Editing a helical minibinder against a DUF3601 protein

The surface that this binder covered was a stretch of beta strands and adjoining loops on a DUF3601 domain-containing protein from Sphingobacteriales. It offered hydrophobic and aromatic side chains, exposed backbone groups, and both acidic and basic residues. Every structure and binding effect described here was predicted by computer rather than measured.

Target sequence: MDHETPLMHEAKAWIKRKNGTGEIIRIVQEYQPGDKIKCFKLYTAFEDDADYLGRILFDTENYWIYDGEILTVDEQEQLAQFIINHAERV

Starting binder, 72 residues: NEEEVLRRIGRELYFRLLSFYLENGDLDEEEINREFERIVDEVIDEYPDYEDDIYRLYRRFRAYYERRKARQ

The two are predicted to dock like this:
């Protein structure tokens, strides 16, 4: 385990979708220590049918860009805030 | 497939634009915009069938850039 390539770190966040339902989103860390851009890939949390929802890219001051087509601004903000609040643990 | 290509384009485009801006935000705005446009043109040259998509992605980056500038 310790001799493999760096492991992708991931977390799960609950968000409220546009249709009012809650959904768990899998957030997969896609950057190395020291990178100035912190990239997180986003997926639905279901094992066999995980859908790619895009990426959120953070700059060094926690401004972010959503690289994707599916999530609404409110959904993006929920995920970005989760990531900001949990970055040390992710 | 087309979705995978768009995913690769977005990763390349945003990383290049954002990396440049974070290292060179002190430059005057004309120089910054010229380099943004150069990067966009290079990505279009790599993926010519996706020119419209690349401009759509770039507009999203422009919105980020304007928000970042306004908050400084």
């Amino acid at each position: 385990m310790d001799h493999e390539t760096p492991l992708m770190h991931e977390a799960k966040a609950w968000i409220k979708r546009k249709n009012g339902t809650g959904e768990i989103i899998r957030i997969v860390q896609e950057y190395q220590p020291g990178d100035k851009i912190k990239c997180f890939k986003l997926y639905t949390a279901f094992e066999d049918d995980a859908d790619y929802l895009g990426r959120i890219l953070f700059d060094t001051e926690n401004y972010w860009i959503y690289d994707g087509e599916i999530l609404t601004v409110d959904e993006q903000e929920q995920l970005a805030q989760f990531i900001i609040n949990h970055a040390e643990r992710v | 497939n087309e979705e995978e290509v768009l995913r690769r384009i977005g990763r390349e485009l945003y990383f290049r634009l954002l990396s440049f801006y974070l290292e060179n935000g002190d430059l005057d705005e004309e120089e910054i915009n010229r380099e943004f446009e150069r990067i966009v043109d290079e990505v279009i040259d790599e993926y010519p069938d996706y020119e419209d998509d690349i401009y759509r992605l770039y507009r999203r980056f422009r919105a980020y850039y304007e928000r970042r500038k306004a908050r400084q």

The binder met the target with its first and third helices. Each round applied one or two edits to the running best, which at first was the starting design.

Round 1 made R7->S/Y14->R in helix 1. Binder R7 had rested on target Y52 and made a backbone hydrogen bond to target R55, while binder Y14 lay against target I65 and D67. The variant was predicted to be a much weaker binder. It could not be placed reliably on the target. Trading an aromatic ring for a charge beside an isoleucine may have been costly, but the two edits were not separated.

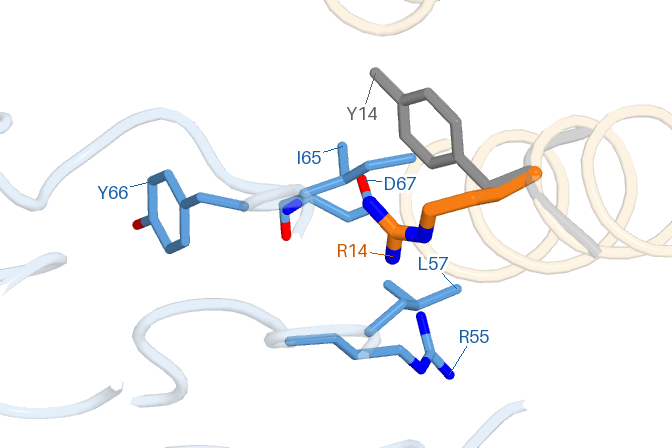
Y14->R is laid onto the earlier pose, with the old side chain gray, the new one orange, and target R55, L57, I65, Y66 and D67 blue. These views use one predicted model apiece and draw its polar contacts as dashes; some don't hold up in repeat predictions, and the text doesn't count them.

Round 2 tried R60->Y/R68->I in helix 3. Binder R60 had hydrogen-bonded to the backbone of target G68 and paired with target E69, and binder R68 had formed salt bridges with target D59 and E61. Modelled binding dropped sharply. No dependable complex emerged, plausibly because neither replacement could pair with those acids as arginine had.

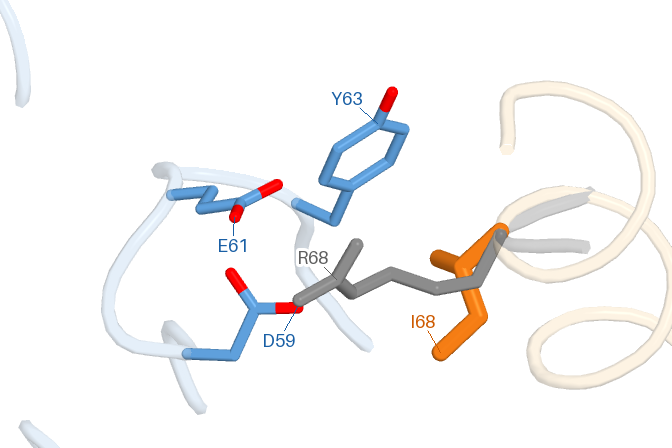
R68->I is laid onto the earlier pose beside target D59, E61 and Y63.

Round 3 introduced R11->E/I54->V. Binder R11, in helix 1, had pressed against target R55, bringing two positive charges together, while binder I54, in helix 3, had no steady contact. The pair was a predicted improvement and became the running best. Binder E11 still touched target R55, and V54 stayed out of the interface, so relief of repulsion was the likelier explanation. Helix 1 also changed partners: binder G10 gained a backbone hydrogen bond to target R55, binder Y14 and L18 reached target L57 and I65 respectively, and binder F15 lost its packing.

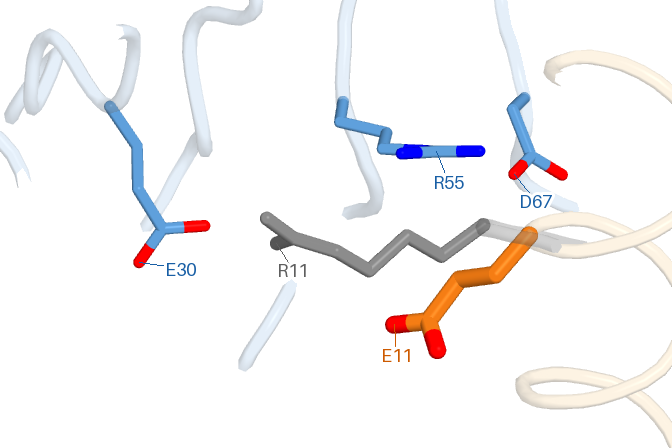
R11->E is shown with target E30, R55 and D67.

Round 4 made R7->Y/Y64->F. Binder R7 had touched target Y52, and binder Y64, in helix 3, had hydrogen-bonded to target D59 while lying against target Y63 and I65. Of the two designs, the better predicted binder was the running best, by far. The variant had no trustworthy pose. Phenylalanine lacks tyrosine's hydroxyl, which suggested a role for that hydrogen bond, although the edit at position 7 could also have been responsible.

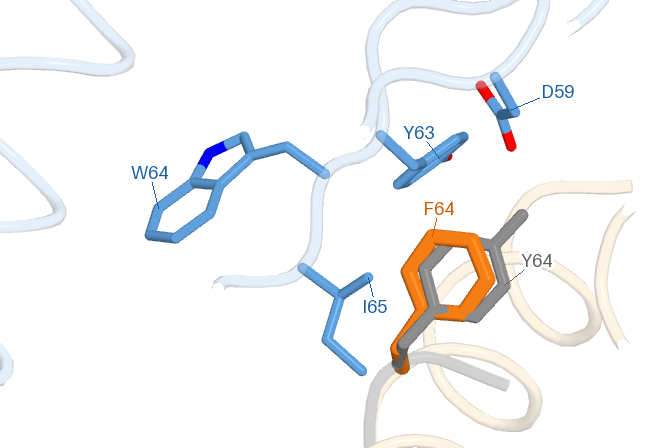
Y64->F is shown with target D59, Y63, W64 and I65.

Round 5 made R7->A/Y14->K, replacing the arginine on target Y52 and the tyrosine that now spanned target L57, I65 and D67. This variant was computed to be a much weaker binder. Its position on the target was uncertain. As in round 1, a positive charge probably suited the partly hydrophobic site poorly, but again binder R7 had been removed too.

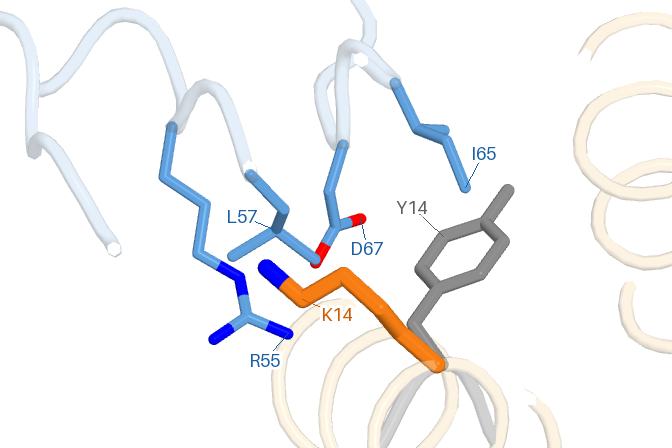
Y14->K is laid onto the earlier pose beside target R55, L57, I65 and D67.

Round 6 tried R71->N near the end of helix 3, where the arginine had leaned on target Y63. Binding rose, according to the model, and the edit was kept. The asparagine touched the same tyrosine, and binder R68 lost its salt bridge to target E61. These contacts did not explain the gain.

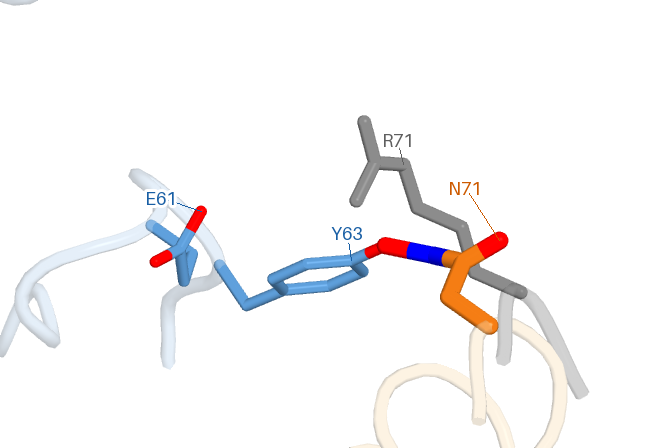
R71->N is shown with target E61 and Y63.

Round 7 introduced E4->L/R60->N. Binder E4, in helix 1, had no lasting contact, whereas binder R60 had hydrogen-bonded to the backbone of target Y66 and G68 and paired with target E69. The pair was a large setback for predicted binding. Binder L4 found no partner, N60 only grazed the target from I65 to G68, and binder Y14 and L18 both left target L57. Asparagine was probably too short to replace arginine's bonds, and it lacked the charge.

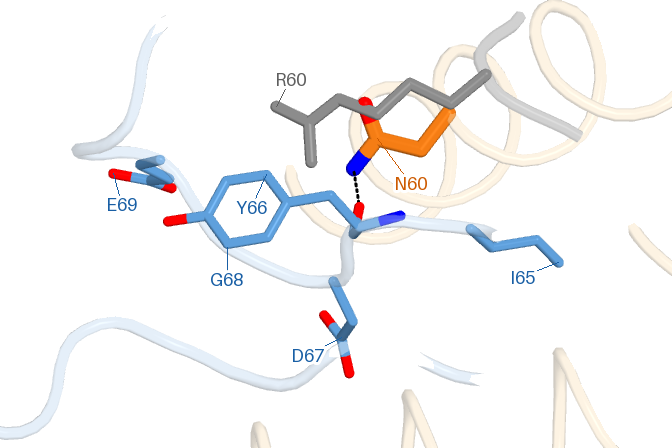
R60->N is shown with the target stretch from I65 to E69.

Round 8 made R68->A alone. The arginine had lain across target D59, E61 and Y63, with a salt bridge to D59. Between the running best and the variant, the prediction strongly favored the running best. No reliable binding arrangement remained. With only one edit, the loss belonged to this position, presumably because a methyl group could neither reach those neighbors nor bond to the acids.

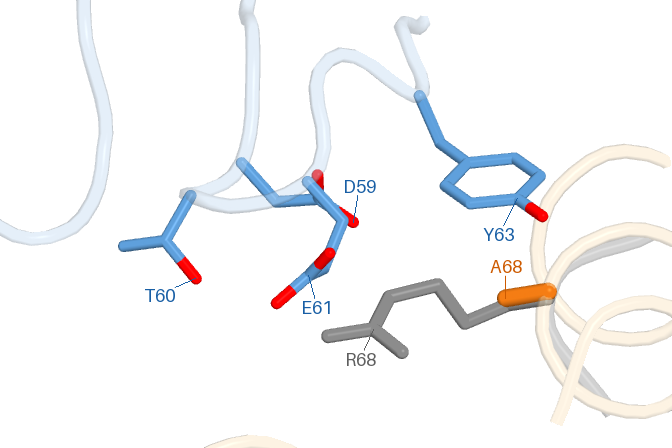
R68->A is laid onto the earlier pose beside target D59, T60, E61 and Y63.

Round 9 combined L18->I/R60->N. Binder L18, in helix 1, had nestled among target I37, L57 and I65, and binder R60 had held target Y66, G68 and E69. The result was a far weaker binder in the prediction. Binder N60 kept a hydrogen bond to the backbone of target Y66, but I18 made only glancing contact. Binder G10 lost its bond to target R55, and binder F61 came off target I65. Isoleucine branches closer to the backbone than leucine, which may have added to the cost of losing the arginine.

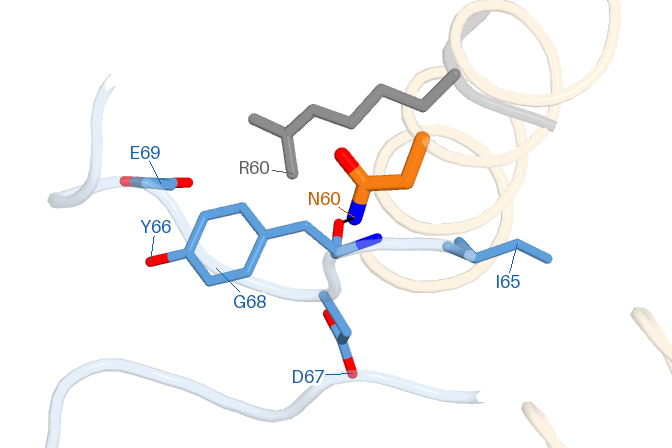
R60->N is shown beside target I65, Y66, D67, G68 and E69.

Round 10 tried N33->R/R60->N, changing a helix 2 residue with no steady contact and, again, the arginine bonded to target Y66, G68 and E69. Computed binding fell steeply. Binder R33 stayed out of the interface, N60 merely brushed the target, and helix 1 lost contacts with target Y52, R55 and L57. Three large losses sharing R60->N made that edit the likely cause, though it was not tested alone.

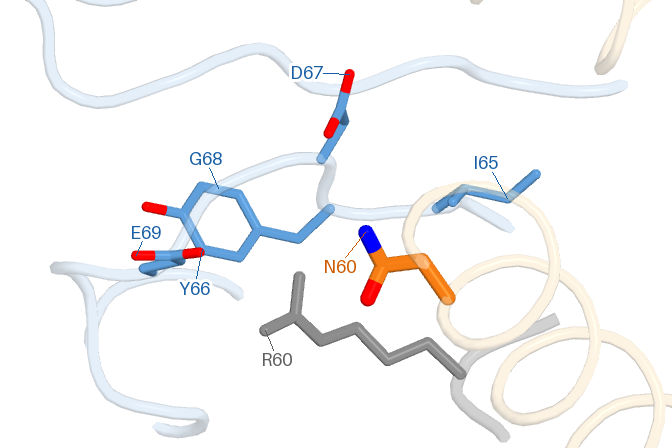
R60->N is drawn alongside target residues I65 through E69.

Round 11 introduced E23->D/L57->K. Binder E23, in helix 1, had no steady partner by then, and binder L57, in helix 3, had scarcely reached target E69. The pair improved predicted binding and was carried forward. Binder D23 formed a salt bridge with target K36, and binder K57 bridged target D67 and E69. Binder R60 gave up its salt bridge to target E69 and settled against target Y66. Both edits put a charge beside its opposite, so either or both could have helped.

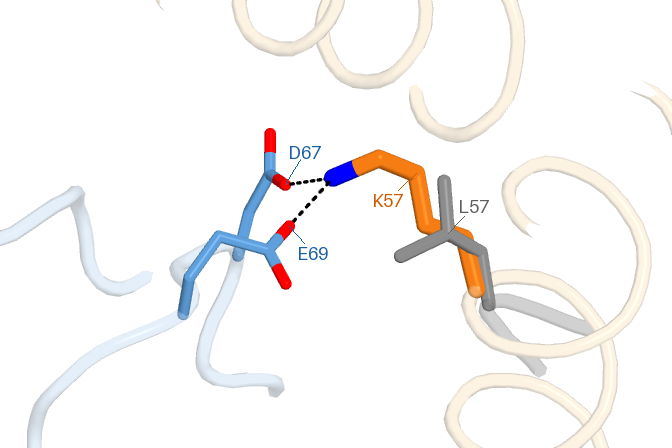
Binder L57->K is shown with target D67 and E69.

Round 12 made Y64->M/N71->W. Binder Y64 had bonded to target D59 and covered target Y63 and I65, while binder N71 by now both touched and hydrogen-bonded to target Y63. The better modelled binder of the two was the running best. Both new side chains touched only target Y63, without hydrogen bonds, and binder R67 lost its bond to the backbone of target W64. Binder Y21 picked up a hydrogen bond to target D59, apparently too little to compensate.

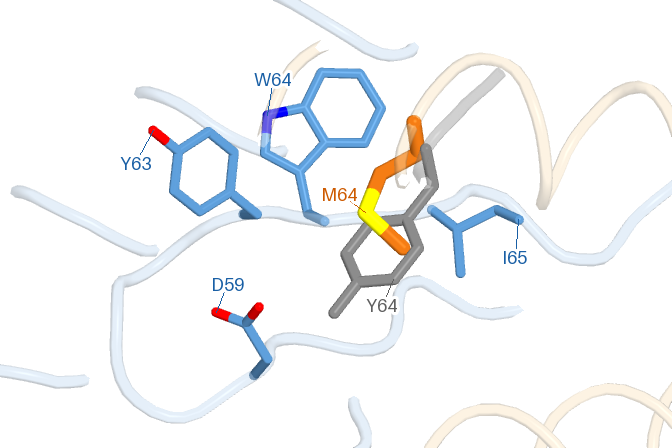
Y64->M is shown with target D59, Y63, W64 and I65.

Round 13 made F15->W/R68->H. Binder F15 had only skimmed target I37, and binder R68 had paired with target D59 and E61 while resting on target Y63. The variant was predicted to be about as effective a binder and was not kept. Binder W15 and L22 now packed against target I37, and binder H68 hydrogen-bonded to target E61 and stayed on target Y63. Histidine may have been an adequate polar substitute, or the added packing may have offset a loss.

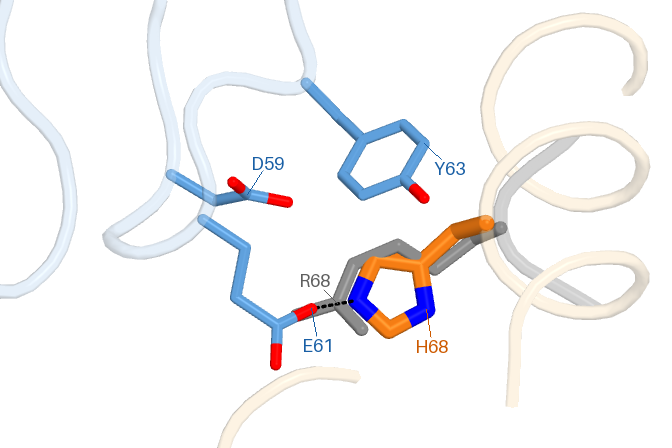
R68->H is shown with target D59, E61 and Y63.

Round 14 tried R68->I/N71->T, replacing the arginine paired with target D59 and E61 and the asparagine bonded to target Y63. Binding dropped heavily in the model. Both replacements still touched target Y63, but their polar bonds were gone. Binder Y14 also lost target L57, while binder E11 gained a salt bridge with target K41. Packing on the tyrosine seemed insufficient at this end of helix 3.

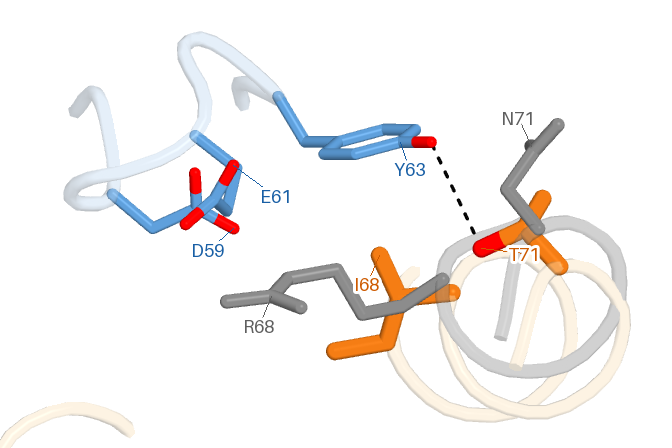
R68->I/N71->T is shown with target D59, E61 and Y63.

Round 15 introduced L18->M/K57->R. Binder L18 had contacted target I37, L57 and I65, and binder K57 had paired with target D67 and E69. The change was roughly neutral for predicted binding, so the running best stood. Binder M18 kept the same hydrophobic partners, and binder R57 kept the salt bridge to target E69 only. Each edit preserved its position's chemical character, which probably explained the tolerance.

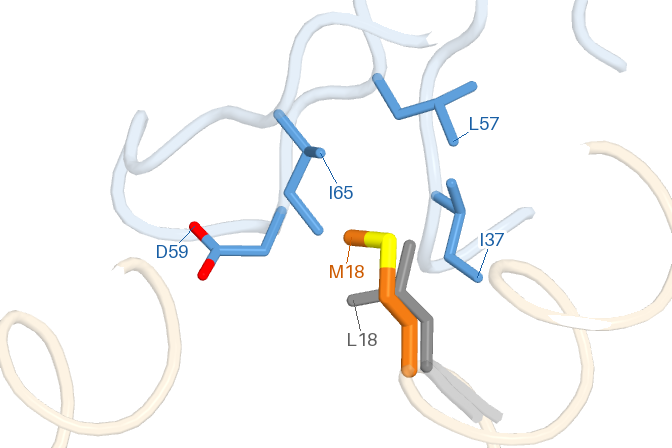
L18->M is shown with target I37, L57, D59 and I65.

Round 16 made E4->L/F15->Q in helix 1, where E4 had no steady contact and F15 lay just within reach of target I37. Of the two designs, the variant was the better predicted binder, and it became the running best. Binder L4 still had no partner and Q15 only grazed target I37, although binder L6 now met target E69. Glutamine may have suited a poorly buried position, but the contacts gave no clear explanation, and neither edit was isolated.

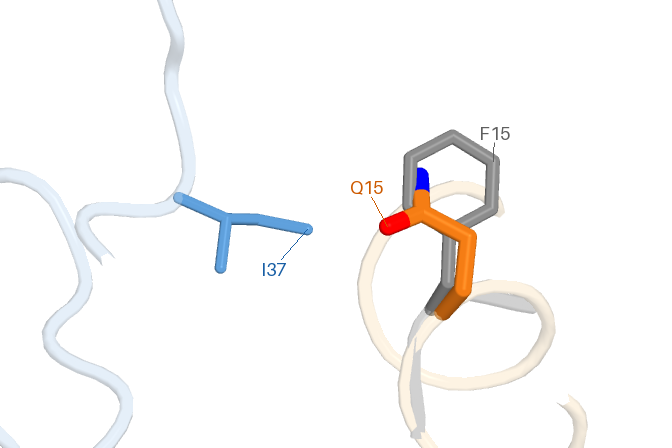
F15->Q is shown with target I37.

Round 17 made Y14->T, replacing the ring that lay over target L57, I65 and D67. The variant was a weaker binder by computation and was set aside. The threonine kept target L57 and I65 but lost D67, while binder E11 gained a backbone hydrogen bond to target R55. The smaller side chain probably covered less of this surface.

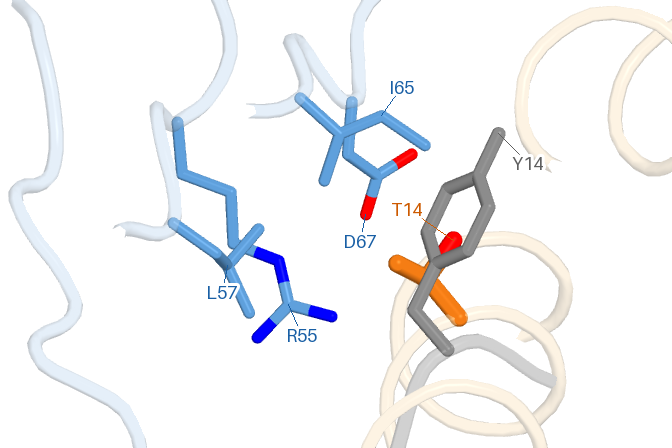
Y14->T is shown with target R55, L57, I65 and D67.

Round 18 tried R67->N in helix 3, where the arginine had touched target Y63 and hydrogen-bonded to the backbone of target W64. Modelled binding held about steady, and the edit was not adopted. The asparagine kept the tyrosine contact without the hydrogen bond, suggesting that this bond contributed little.

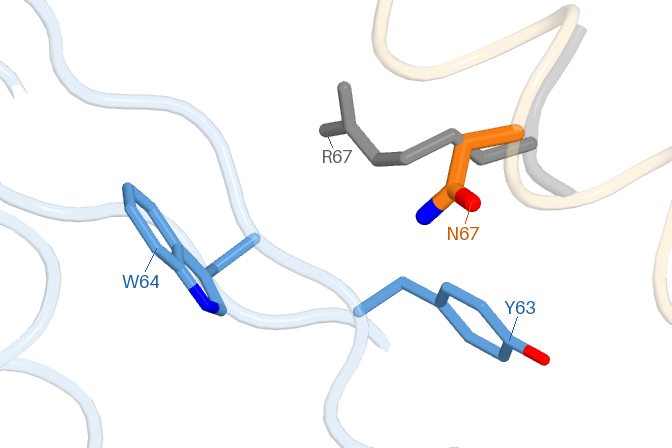
R67->N is shown with target Y63 and W64.

The best design overall came from round 16. It carried E4->L/R11->E/F15->Q/E23->D/I54->V/L57->K/R71->N and was predicted to bind far better than the starting design.

Final binder: NEELVLRRIGEELYQRLLSFYLDNGDLDEEEINREFERIVDEVIDEYPDYEDDVYRKYRRFRAYYERRKANQ

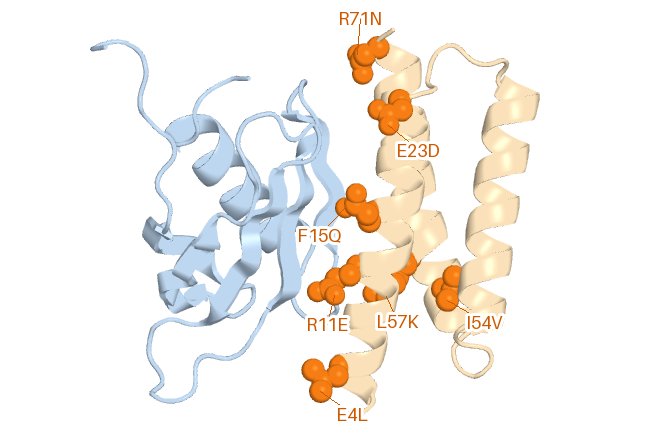
The final complex is shown with the target pale blue, the binder pale orange, and side chains that differ from the start as orange spheres.

Against this target, the predictions favored a hydrophobic center bordered by well-matched polar groups. In the center, they favored tyrosine at binder position 14 and leucine, or perhaps methionine, at 18, together covering target I37, L57 and I65. Tyrosine at binder position 64 combined packing with a hydrogen bond to target D59. Along helix 3, they favored arginine at 60 to reach the backbone of target Y66 and G68, arginine or possibly histidine at 68 to engage the nearby acids, and asparagine over arginine at 71. Binder position 67 was more forgiving.

At the edges, the favored designs placed acids at binder positions 11 and 23, facing target R55 and K36, and a base at binder position 57, facing target D67 and E69, though each arrived in a paired edit. The clearest changes to avoid were shrinking binder Y14 to threonine and cutting binder R68 back to alanine. With less certainty, the predictions also argued against a positive charge at binder position 11 or 14, isoleucine at 18 or 68, and replacing binder R7, R60 or Y64.